The target is molybdenum cofactor cytidylyltransferase from Bacillota.

Target sequence: MEVEGIVLAAGLSTRTGDNYKMSLDIDGKSIIERCIEGMYDVCSKIIVVGGHRIEEIHSILSRYNKVKVVYNENYRDGMFSSVKEGVRHITKERFFFTPGDYPIINKNTYNAILKIDSDIVIPRFNERKGHPILIKSYLIEDLLNNCNYTSLRDFVRSKYAIIIDVNDSGVLKDVDTMEDYDSVMKIVLDNKENMIKKLQITI

Starting nanobody (VHH), numbered sequentially along the chain: QVQLQESGGGLVQAGGSLRLSCKASGITSSILYATWYRQAPGKERELVALISILGSIITVDSVKGRFTISRDNVQNTVYLEMNNLKPEDTAVYYCNAGFLGIRPSYWGQGTQVTVSS

Modelled complex:
């Protein structure tokens, strides 16, 4: 079964902050690129919802054939308006959702979530729910047309969800501050060094 | 045009010291991170040390306690102080740096360090 992805990059809270952090480089790739690459192989298409800094996002992501950057002209209305814009572009039976500032979600986490057949699947690490979440697309009509939802959280809480434990701290690791950036940089470099040592031992 | 220029390499006796420099020119943006890599003949390029914009430092185990990375934000220069050098430290040393708001990161051309026994 093919799956699609939605990634939020609209920059809701400030004139510069969110788009600026999305473009921060970690070992040669931006935060948004690393987020995209986590889901790239499992998704047939990835919808990136931009706002304030859409031209920068478009430029960064131009090399990814599966990525479609869409503009939410209402990005100032909050994150939920960007979620609604993103789901209008979904054509497959299920889709992932994550904010674009989650650069280190493991590919294995995506594969583990895909094995679960439920309307909504949510990963958990150390007793905390995280991203990405997987949603069946038949729920999109309710999400768009039900005036009682004020947030994605309201929508998710109203539905049955399976929560799965994953061995991936990346499901909780967003980049909001420069301290978060340093923490993620260390994780990326540690993972790269461990991979190189593992390959040298294995030959 | 952004350029990274390494200097300070050379031939040194085992137990000796060198200070590598990496000067960034053609840019006004802040250094987001700077990294020293090295590549010995027949081996893959490996991380040596990194310093971030907040001053966080990563140093690989093989050089910990002997090599120190630092930076001078006024001169836009990154340093690698290498002490108690061993023949195993012989390699071409490369500077890599990322800058705020700039894509992609940049590489210097490398400087040779040779440690004789």
């Amino acid at each position: 079964m093919e799956v699609e992805g939605i990634v939020l990059a609209a920059g809701l809270s400030t004139r510069t902050g969110d788009n600026y952090k999305m473009s921060l480089d970690i070992d040669g790739k931006s935060i948004i690129e690393r987020c995209i690459e986590g889901m790239y192989d499992v998704c047939s298409k990835i919808i990136v919802v931009g706002g304030h800094r859409i031209e920068e996002i478009h430029s960064i992501l131009s090399r990814y054939n599966k990525v479609k950057v869409v503009y939410n002209e209402n990005y100032r209305d909050g994150m939920f308006s960007s979620v609604k814009e993103g789901v209008r572009h979904i054509t497959k039976e299920r889709f992932f959702f994550t904010p674009g500032d989650y650069p280190i979600i493991n590919k294995n986490t995506y594969n583990a979530i895909l094995k679960i057949d439920s309307d909504i699947v949510i990963p958990r690490f150390n007793e905390r729910k995280g991203h990405p979440i997987l949603i069946k697309s038949y729920l999109i009509e309710d999400l768009l047309n039900n005036c009682n939802y004020t947030s994605l959280r309201d929508f998710v809480r109203s539905k049955y969800a399976i929560i799965i434990d994953v061995n991936d701290s990346g499901v909780l690791k967003d980049v909001d501050t420069m301290e978060d950036y340093d923490s993620v940089m260390k994780i990326v470099l540690d993972n790269k060094e461990n991979m190189i040592k593992k390959l040298q031992i294995t030959i | 045009q952004v350029q990274l220029q390494e200097s300070g390499g050379g031939l040194v006796q085992a137990g000796g010291s060198l200070r590598l420099s990496c000067k960034a020119s053609g840019i006004t943006s802040s250094i987001l991170y700077a990294t020293w890599y090295r590549q010995a003949p027949g081996k893959e390029r490996e991380l040596v040390a990194l310093i971030s914009i907040l001053g966080s430092i990563i140093t690989v185990d093989s050089v910990k306690g002997r090599f120190t990375i630092s930076r001078d934000n006024v001169q836009n220069t990154v340093y690698l102080e290498m002490n108690n050098l061993k023949p195993e430290d012989t390699a071409v040393y490369y500077c890599n740096a990322g800058f705020l708001g700039i894509r992609p990161s940049y590489w210097g051309q490398g400087t040779q360090v040779t440690v004789s026994s």

All structures and binding effects described here are computed predictions, not measurements.

## Variant 1: p.Leu54Val

The CDR2 mutation p.Leu54Val is expected to hurt binding. Binder Leu54 rests against Met178, Glu179 and Asp182 on a target helix, whereas the valine variant cannot be placed reliably. Valine is shorter and branches closer to the backbone, so it may not reach this surface. The starting design remains the current lead.

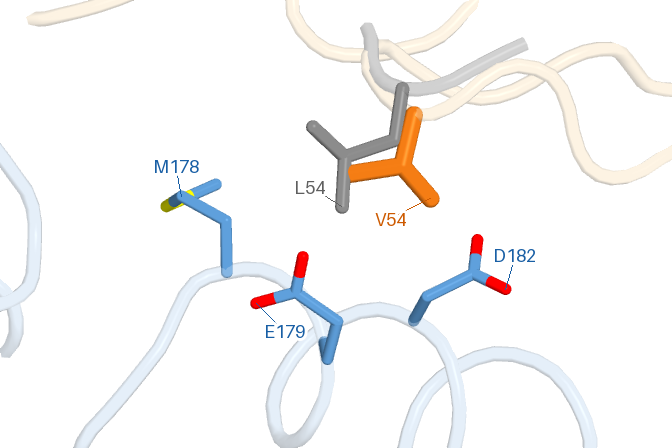
The p.Leu54Val site with target Met178, Glu179 and Asp182, showing the old side chain in gray, the new one in orange and target residues in blue. The close-ups each come from a single predicted structure, whose polar contacts are dashed; the discussion ignores those that don't recur across predictions.

## Variant 2: p.Ser52Thr

With p.Ser52Thr in CDR2, predicted affinity is essentially unchanged. Threonine keeps the serine's hydrogen bond to target Asp182 and adds packing against Asp182 and Met185. Elsewhere, binder Asp61 gains a salt bridge to target Lys197. These additions bring no clear benefit, and the mutation is not adopted.

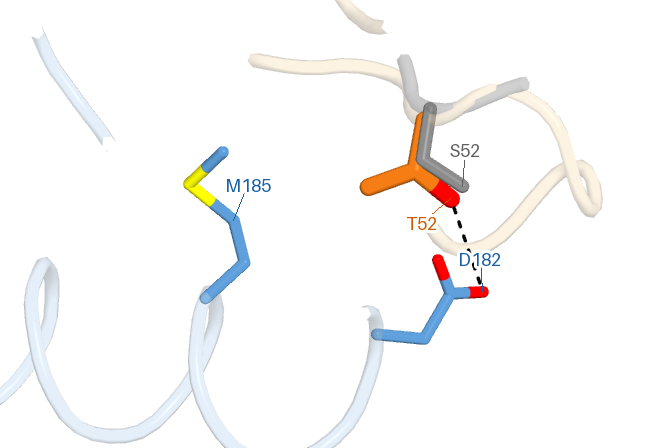
The p.Ser52Thr site with target Asp182 and Met185.

## Variant 3: p.Pro104Gly

Predicted affinity increases with p.Pro104Gly in CDR3. The proline has no persistent target contact, the glycine only grazes target Asp25, and binder Arg103 loses its packing against target Ser30. The contacts do not explain the gain, although a more flexible backbone may let the loop settle better. This variant becomes the current lead.

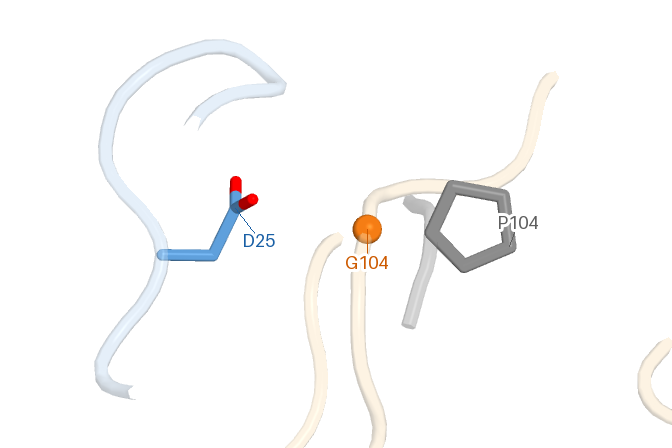
The p.Pro104Gly site with target Asp25.

## Variant 4: p.Leu100Lys

The predicted effect of p.Leu100Lys in CDR3 is strongly negative. Binder Leu100 lies against Asn19 in a target loop, and with lysine the complex has no dependable arrangement. A flexible, charged side chain may be a poor substitute for leucine's nonpolar surface. The current lead stands.

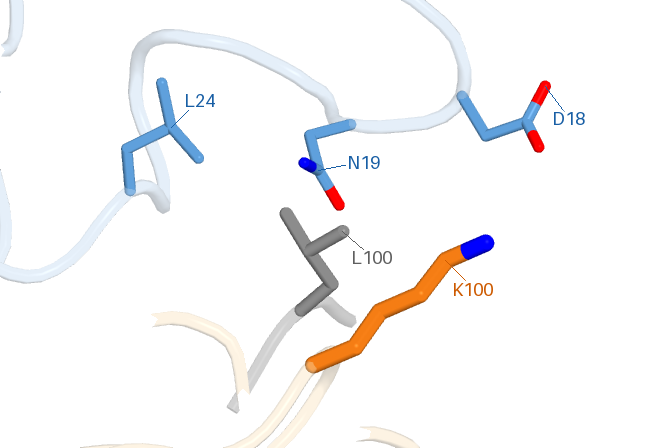
The p.Leu100Lys site with target Asp18, Asn19 and Leu24.

## Variant 5: p.Ser52Asp

The p.Ser52Asp variant is much less likely to bind, by the model, and is discarded. Binder Ser52 hydrogen-bonds to target Asp182, while the variant's placement is uncertain. Aspartate probably removes a hydrogen-bond donor and sets one negative charge against another.

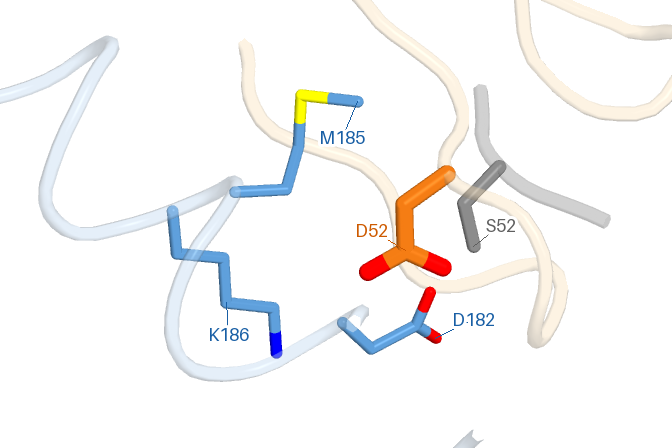
The p.Ser52Asp variant laid onto the earlier design's pose, with target Asp182, Met185 and Lys186.

## Variant 6: p.Leu54Asp and p.Ser105Asp

Combining p.Leu54Asp in CDR2 with p.Ser105Asp in CDR3 sharply decreases predicted affinity. In the current lead, Leu54 covers target Met178, Glu179 and Asp182, and Ser105 brushes target Asp25 and Gly28. No reliable complex emerges for the variant. Both mutations bring negative charge toward acidic residues, so either could be responsible. Neither is kept.

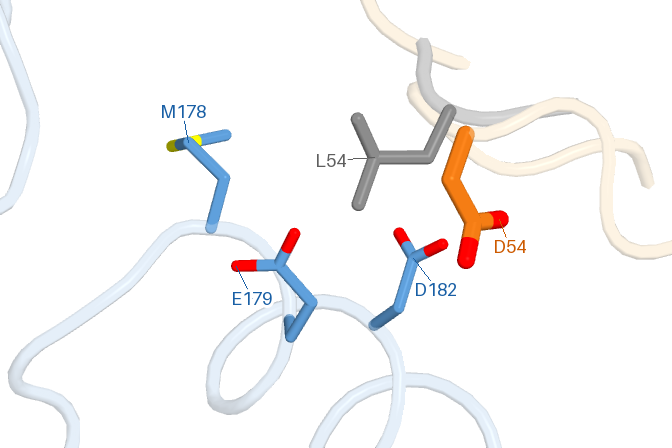
The p.Leu54Asp site laid onto the earlier design's pose, with target Met178, Glu179 and Asp182.

## Variant 7: p.Tyr33Arg and p.Leu50Phe

Together, p.Tyr33Arg in CDR1 and p.Leu50Phe in CDR2 are expected to hurt considerably. Binder Tyr33 hydrogen-bonds to target Asp25 and the backbone of Asp27 and Gly28, and leans on Asp25 and Met185. Binder Leu50 meets target Met185 and Leu189. The variant has no convincing binding mode and is dropped. Arginine may fail to reproduce the tyrosine's fit despite a complementary charge, or phenylalanine may crowd the helix.

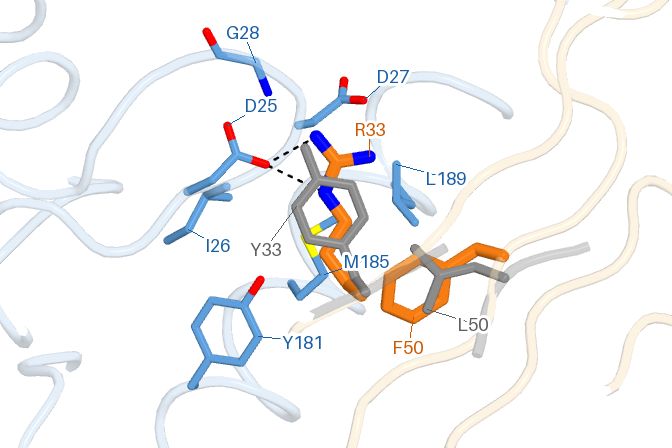
The p.Tyr33Arg and p.Leu50Phe sites with target Asp25, Ile26, Asp27, Gly28, Tyr181, Met185 and Leu189.

## Variant 8: p.Leu100Ser

Predicted affinity falls steeply with p.Leu100Ser. Binder Leu100 contacts target Asn19, but the serine variant cannot be positioned with confidence. Since both a long charged residue and a small polar one fare badly, leucine's nonpolar bulk probably matters, either at the interface or in shaping CDR3. Leu100 stays.

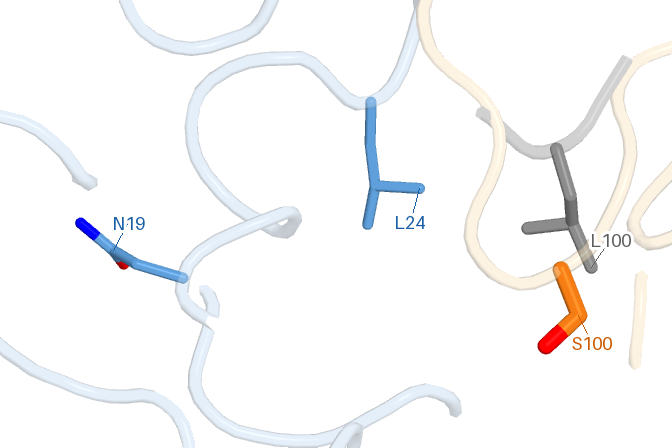
The p.Leu100Ser site with target Asn19 and Leu24.

## Variant 9: p.Leu32Ile

For p.Leu32Ile in CDR1, the predicted effect is large and negative. Binder Leu32 nestles against target Leu24, Asp25 and Tyr181, where a loop meets a helix, and isoleucine leaves the complex poorly defined. The two side chains share size and hydrophobicity, which suggests that the position of the branch matters. The current lead is unchanged.

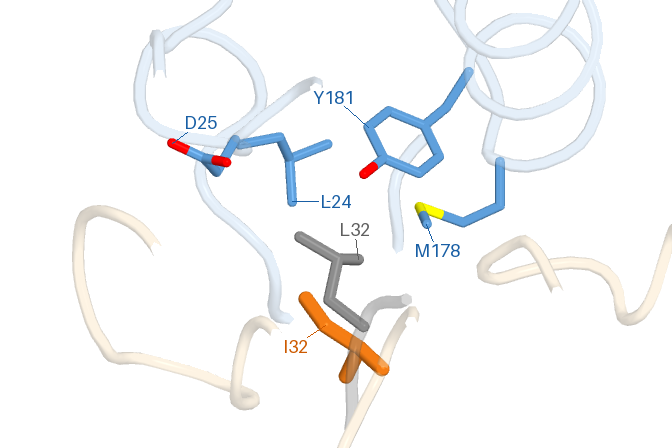
The p.Leu32Ile variant laid onto the earlier design's pose, with target Leu24, Asp25, Met178 and Tyr181.

## Variant 10: p.Ser52Phe

Introducing p.Ser52Phe makes the binder far less likely to bind, by the model. Phenylalanine lacks the hydroxyl that bonds to target Asp182, and no trustworthy placement is found. Its ring may also be too large to fit against the helix. The mutation is set aside.

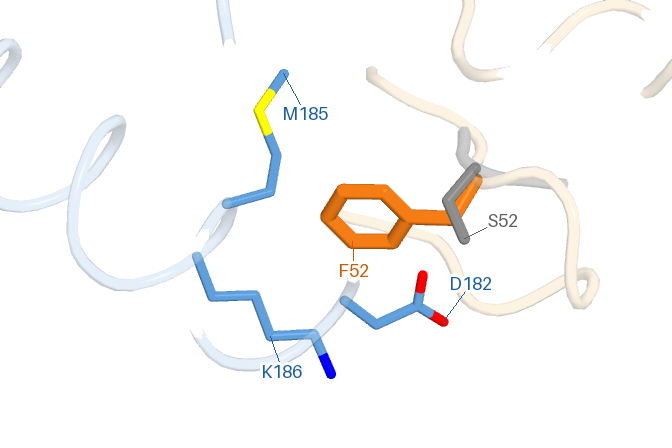
The p.Ser52Phe site with target Asp182, Met185 and Lys186.

## Variant 11: p.Ser52Thr

Made on the current lead, which now carries Gly104, p.Ser52Thr is expected to help. Threonine preserves the hydrogen bond to target Asp182 and also presses against that residue, while binder Ser56 gains contact with target Lys186. The extra methyl group plausibly tightens the fit. The same mutation is neutral in the starting design, so its benefit may depend on the background. The current lead now holds Thr52 and Gly104.

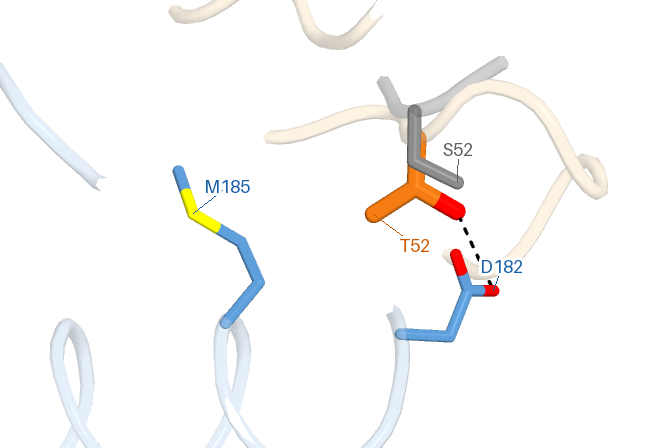
The p.Ser52Thr site with target Asp182 and Met185.

## Variant 12: p.Leu32Arg and p.Leu54Asp

The pair p.Leu32Arg and p.Leu54Asp has a strongly negative predicted effect. Binder Leu32 sits against target Leu24, Asp25 and Tyr181, and Leu54 against target Met178, Glu179 and Asp182. With both replaced by charged residues, the binding mode is unresolved. Lost nonpolar packing is a likely cause, though the blame cannot be divided. Both leucines are retained.

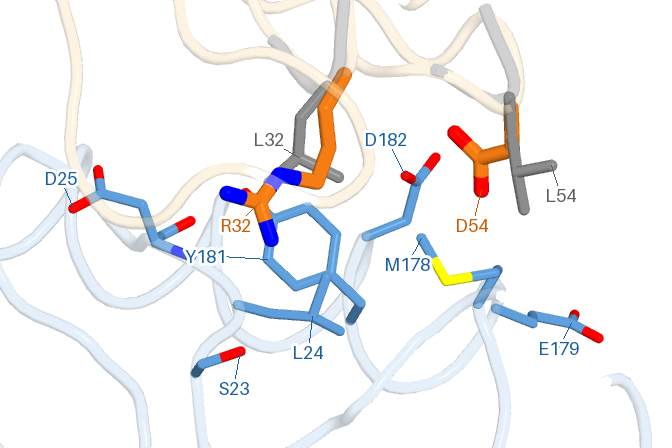
The p.Leu32Arg and p.Leu54Asp variant laid onto the earlier design's pose, with target Ser23, Leu24, Asp25, Met178, Glu179, Tyr181 and Asp182.

## Variant 13: p.Leu54Tyr

With p.Leu54Tyr, predicted affinity decreases greatly. Leucine's fit against target Met178, Glu179 and Asp182 gives way to an uncertain complex. Smaller valine and larger tyrosine both fare worse, suggesting that this patch prefers leucine's size and shape. The variant is not carried forward.

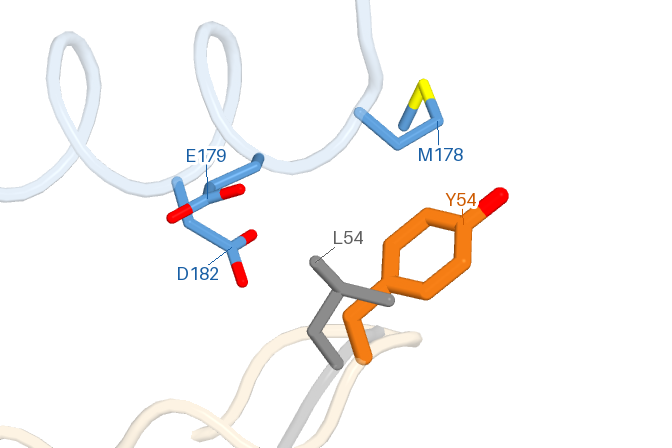
The p.Leu54Tyr site with target Met178, Glu179 and Asp182.

## Variant 14: p.Gly104Ser

The mutation p.Gly104Ser is expected to hurt substantially. Binder Gly104 lightly touches target Asp25 and Gly28, and serine keeps only the faint Asp25 contact. So small a difference hardly explains the outcome. Glycine's advantage over both proline and serine may reflect a backbone conformation, or a tight space, that disfavors side chains. Gly104 remains.

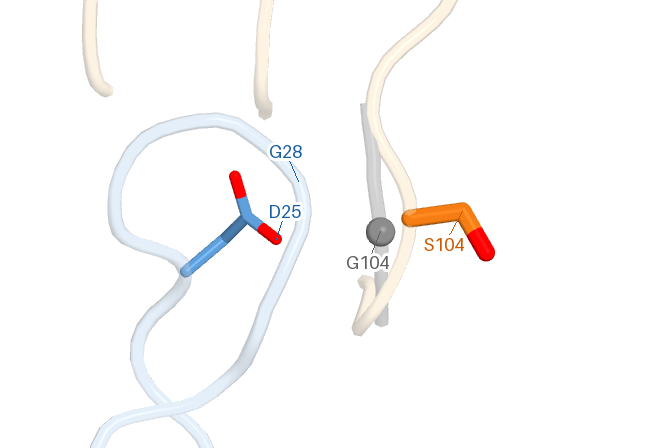
The p.Gly104Ser site with target Asp25 and Gly28.

## Variant 15: p.Leu32Trp and p.Tyr33Asp

A variant carrying p.Leu32Trp and p.Tyr33Asp is much less likely to bind, by the model. In the current lead, these CDR1 neighbors engage the target's loop from Leu24 to Gly28, along with Tyr181 and Met185. The variant yields no credible arrangement and is discarded. Tryptophan may overfill the leucine's site, and aspartate may be repelled by target Asp25 and Asp27, but the two effects are not separable.

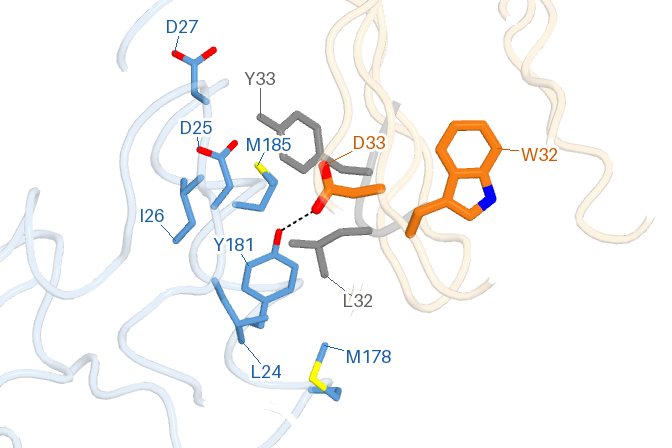
The p.Leu32Trp and p.Tyr33Asp sites with target Leu24, Asp25, Ile26, Asp27, Met178, Tyr181 and Met185.

## Variant 16: p.Tyr33Phe and p.Ile58His

Predicted affinity drops markedly with p.Tyr33Phe and the CDR2 mutation p.Ile58His. Phenylalanine still lies against target Asp25 and Met185 but loses the tyrosine's hydrogen bonds to Asp25 and the backbone of Asp27 and Gly28. Histidine trades isoleucine's contact with target Lys186 for Leu189 and Asp190, hydrogen-bonding to the latter.

Elsewhere, binder Asp61 approaches the like-charged target Glu193. Binder Leu32, Tyr37 and Ser56 lose their respective interactions with target Asp25, Lys192 and Lys186. The missing hydroxyl is a plausible cause, but neither mutation is tested alone. The current lead stands.

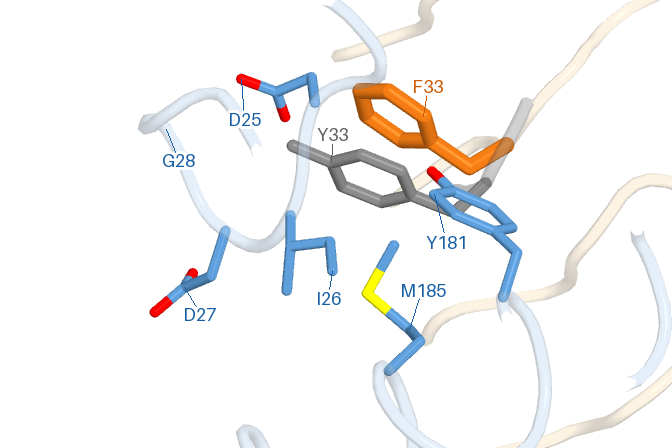
The p.Tyr33Phe site with target Asp25, Ile26, Asp27, Gly28, Tyr181 and Met185.

## Variant 17: p.Leu50Thr and p.Ser105Asn

The predicted effect of p.Leu50Thr with p.Ser105Asn is positive. Threonine keeps the leucine's contact with target Leu189 but gives up Met185, and binder Ile58 gains packing against Leu189. Asparagine adds target Asp27 to the serine's glancing contacts with Asp25 and Gly28. A smaller residue at position 50 may let CDR2 settle against the helix, and a neutral amide may suit the acidic loop, but neither can be credited alone. This variant becomes the current lead.

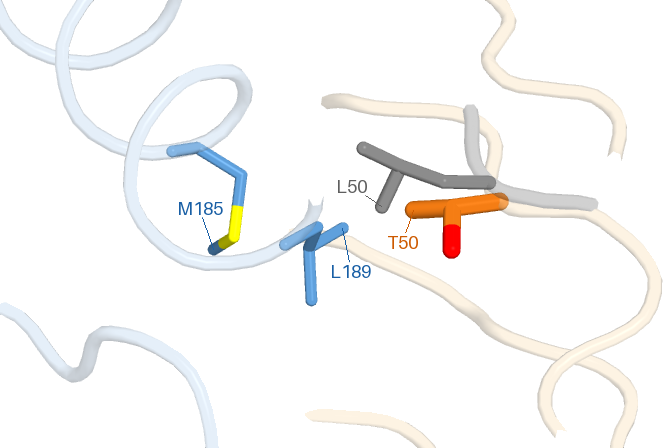
The p.Leu50Thr site with target Met185 and Leu189.

## Final design and the target's preferences

The best design overall carries p.Leu50Thr, p.Ser52Thr, p.Pro104Gly and p.Ser105Asn. Its interface is modelled with confidence, and its predicted binding is far better than that of the starting nanobody.

Final sequence: QVQLQESGGGLVQAGGSLRLSCKASGITSSILYATWYRQAPGKERELVATITILGSIITVDSVKGRFTISRDNVQNTVYLEMNNLKPEDTAVYYCNAGFLGIRGNYWGQGTQVTVSS

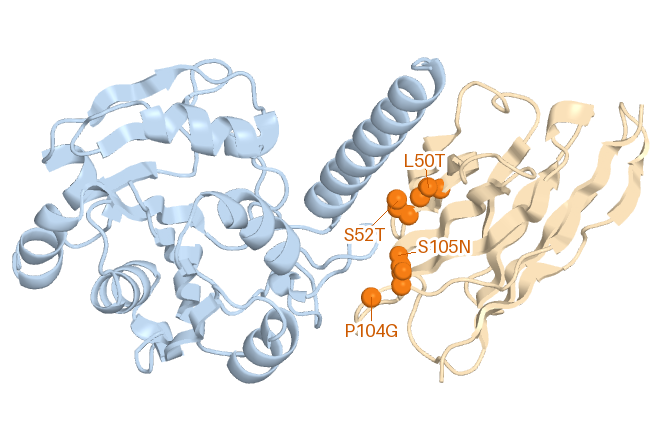
The final complex, with the target in pale blue, the binder in pale orange and side chains that differ from the start as orange spheres.

The predictions favor a binder that spans the target's acidic loop at Asp25 to Gly28 and the helical surface from Met178 to Glu193. On the loop side, they favor Leu32 against target Asp25 and Tyr181, and Tyr33 supplying both a ring and hydrogen bonds. Framework Tyr37 adds hydrogen bonds to target Asp27 and Lys192.

Along the helix, the preferred pattern is a small hydroxyl-bearing residue at binder position 52, ideally threonine, bonding to target Asp182 alongside Ser56. Leu54 covers target Met178, while Leu47, Thr50 and Ile58 gather around target Leu189. In CDR3, the predictions favor leucine at 100 and glycine at 104, with Asn105 supported only in combination with Thr50.

They disfavor new negative charge facing the target's acidic residues, bulky aromatics at 52 or 54, polar replacements for Leu100, and even conservative changes to Leu32 or Leu54.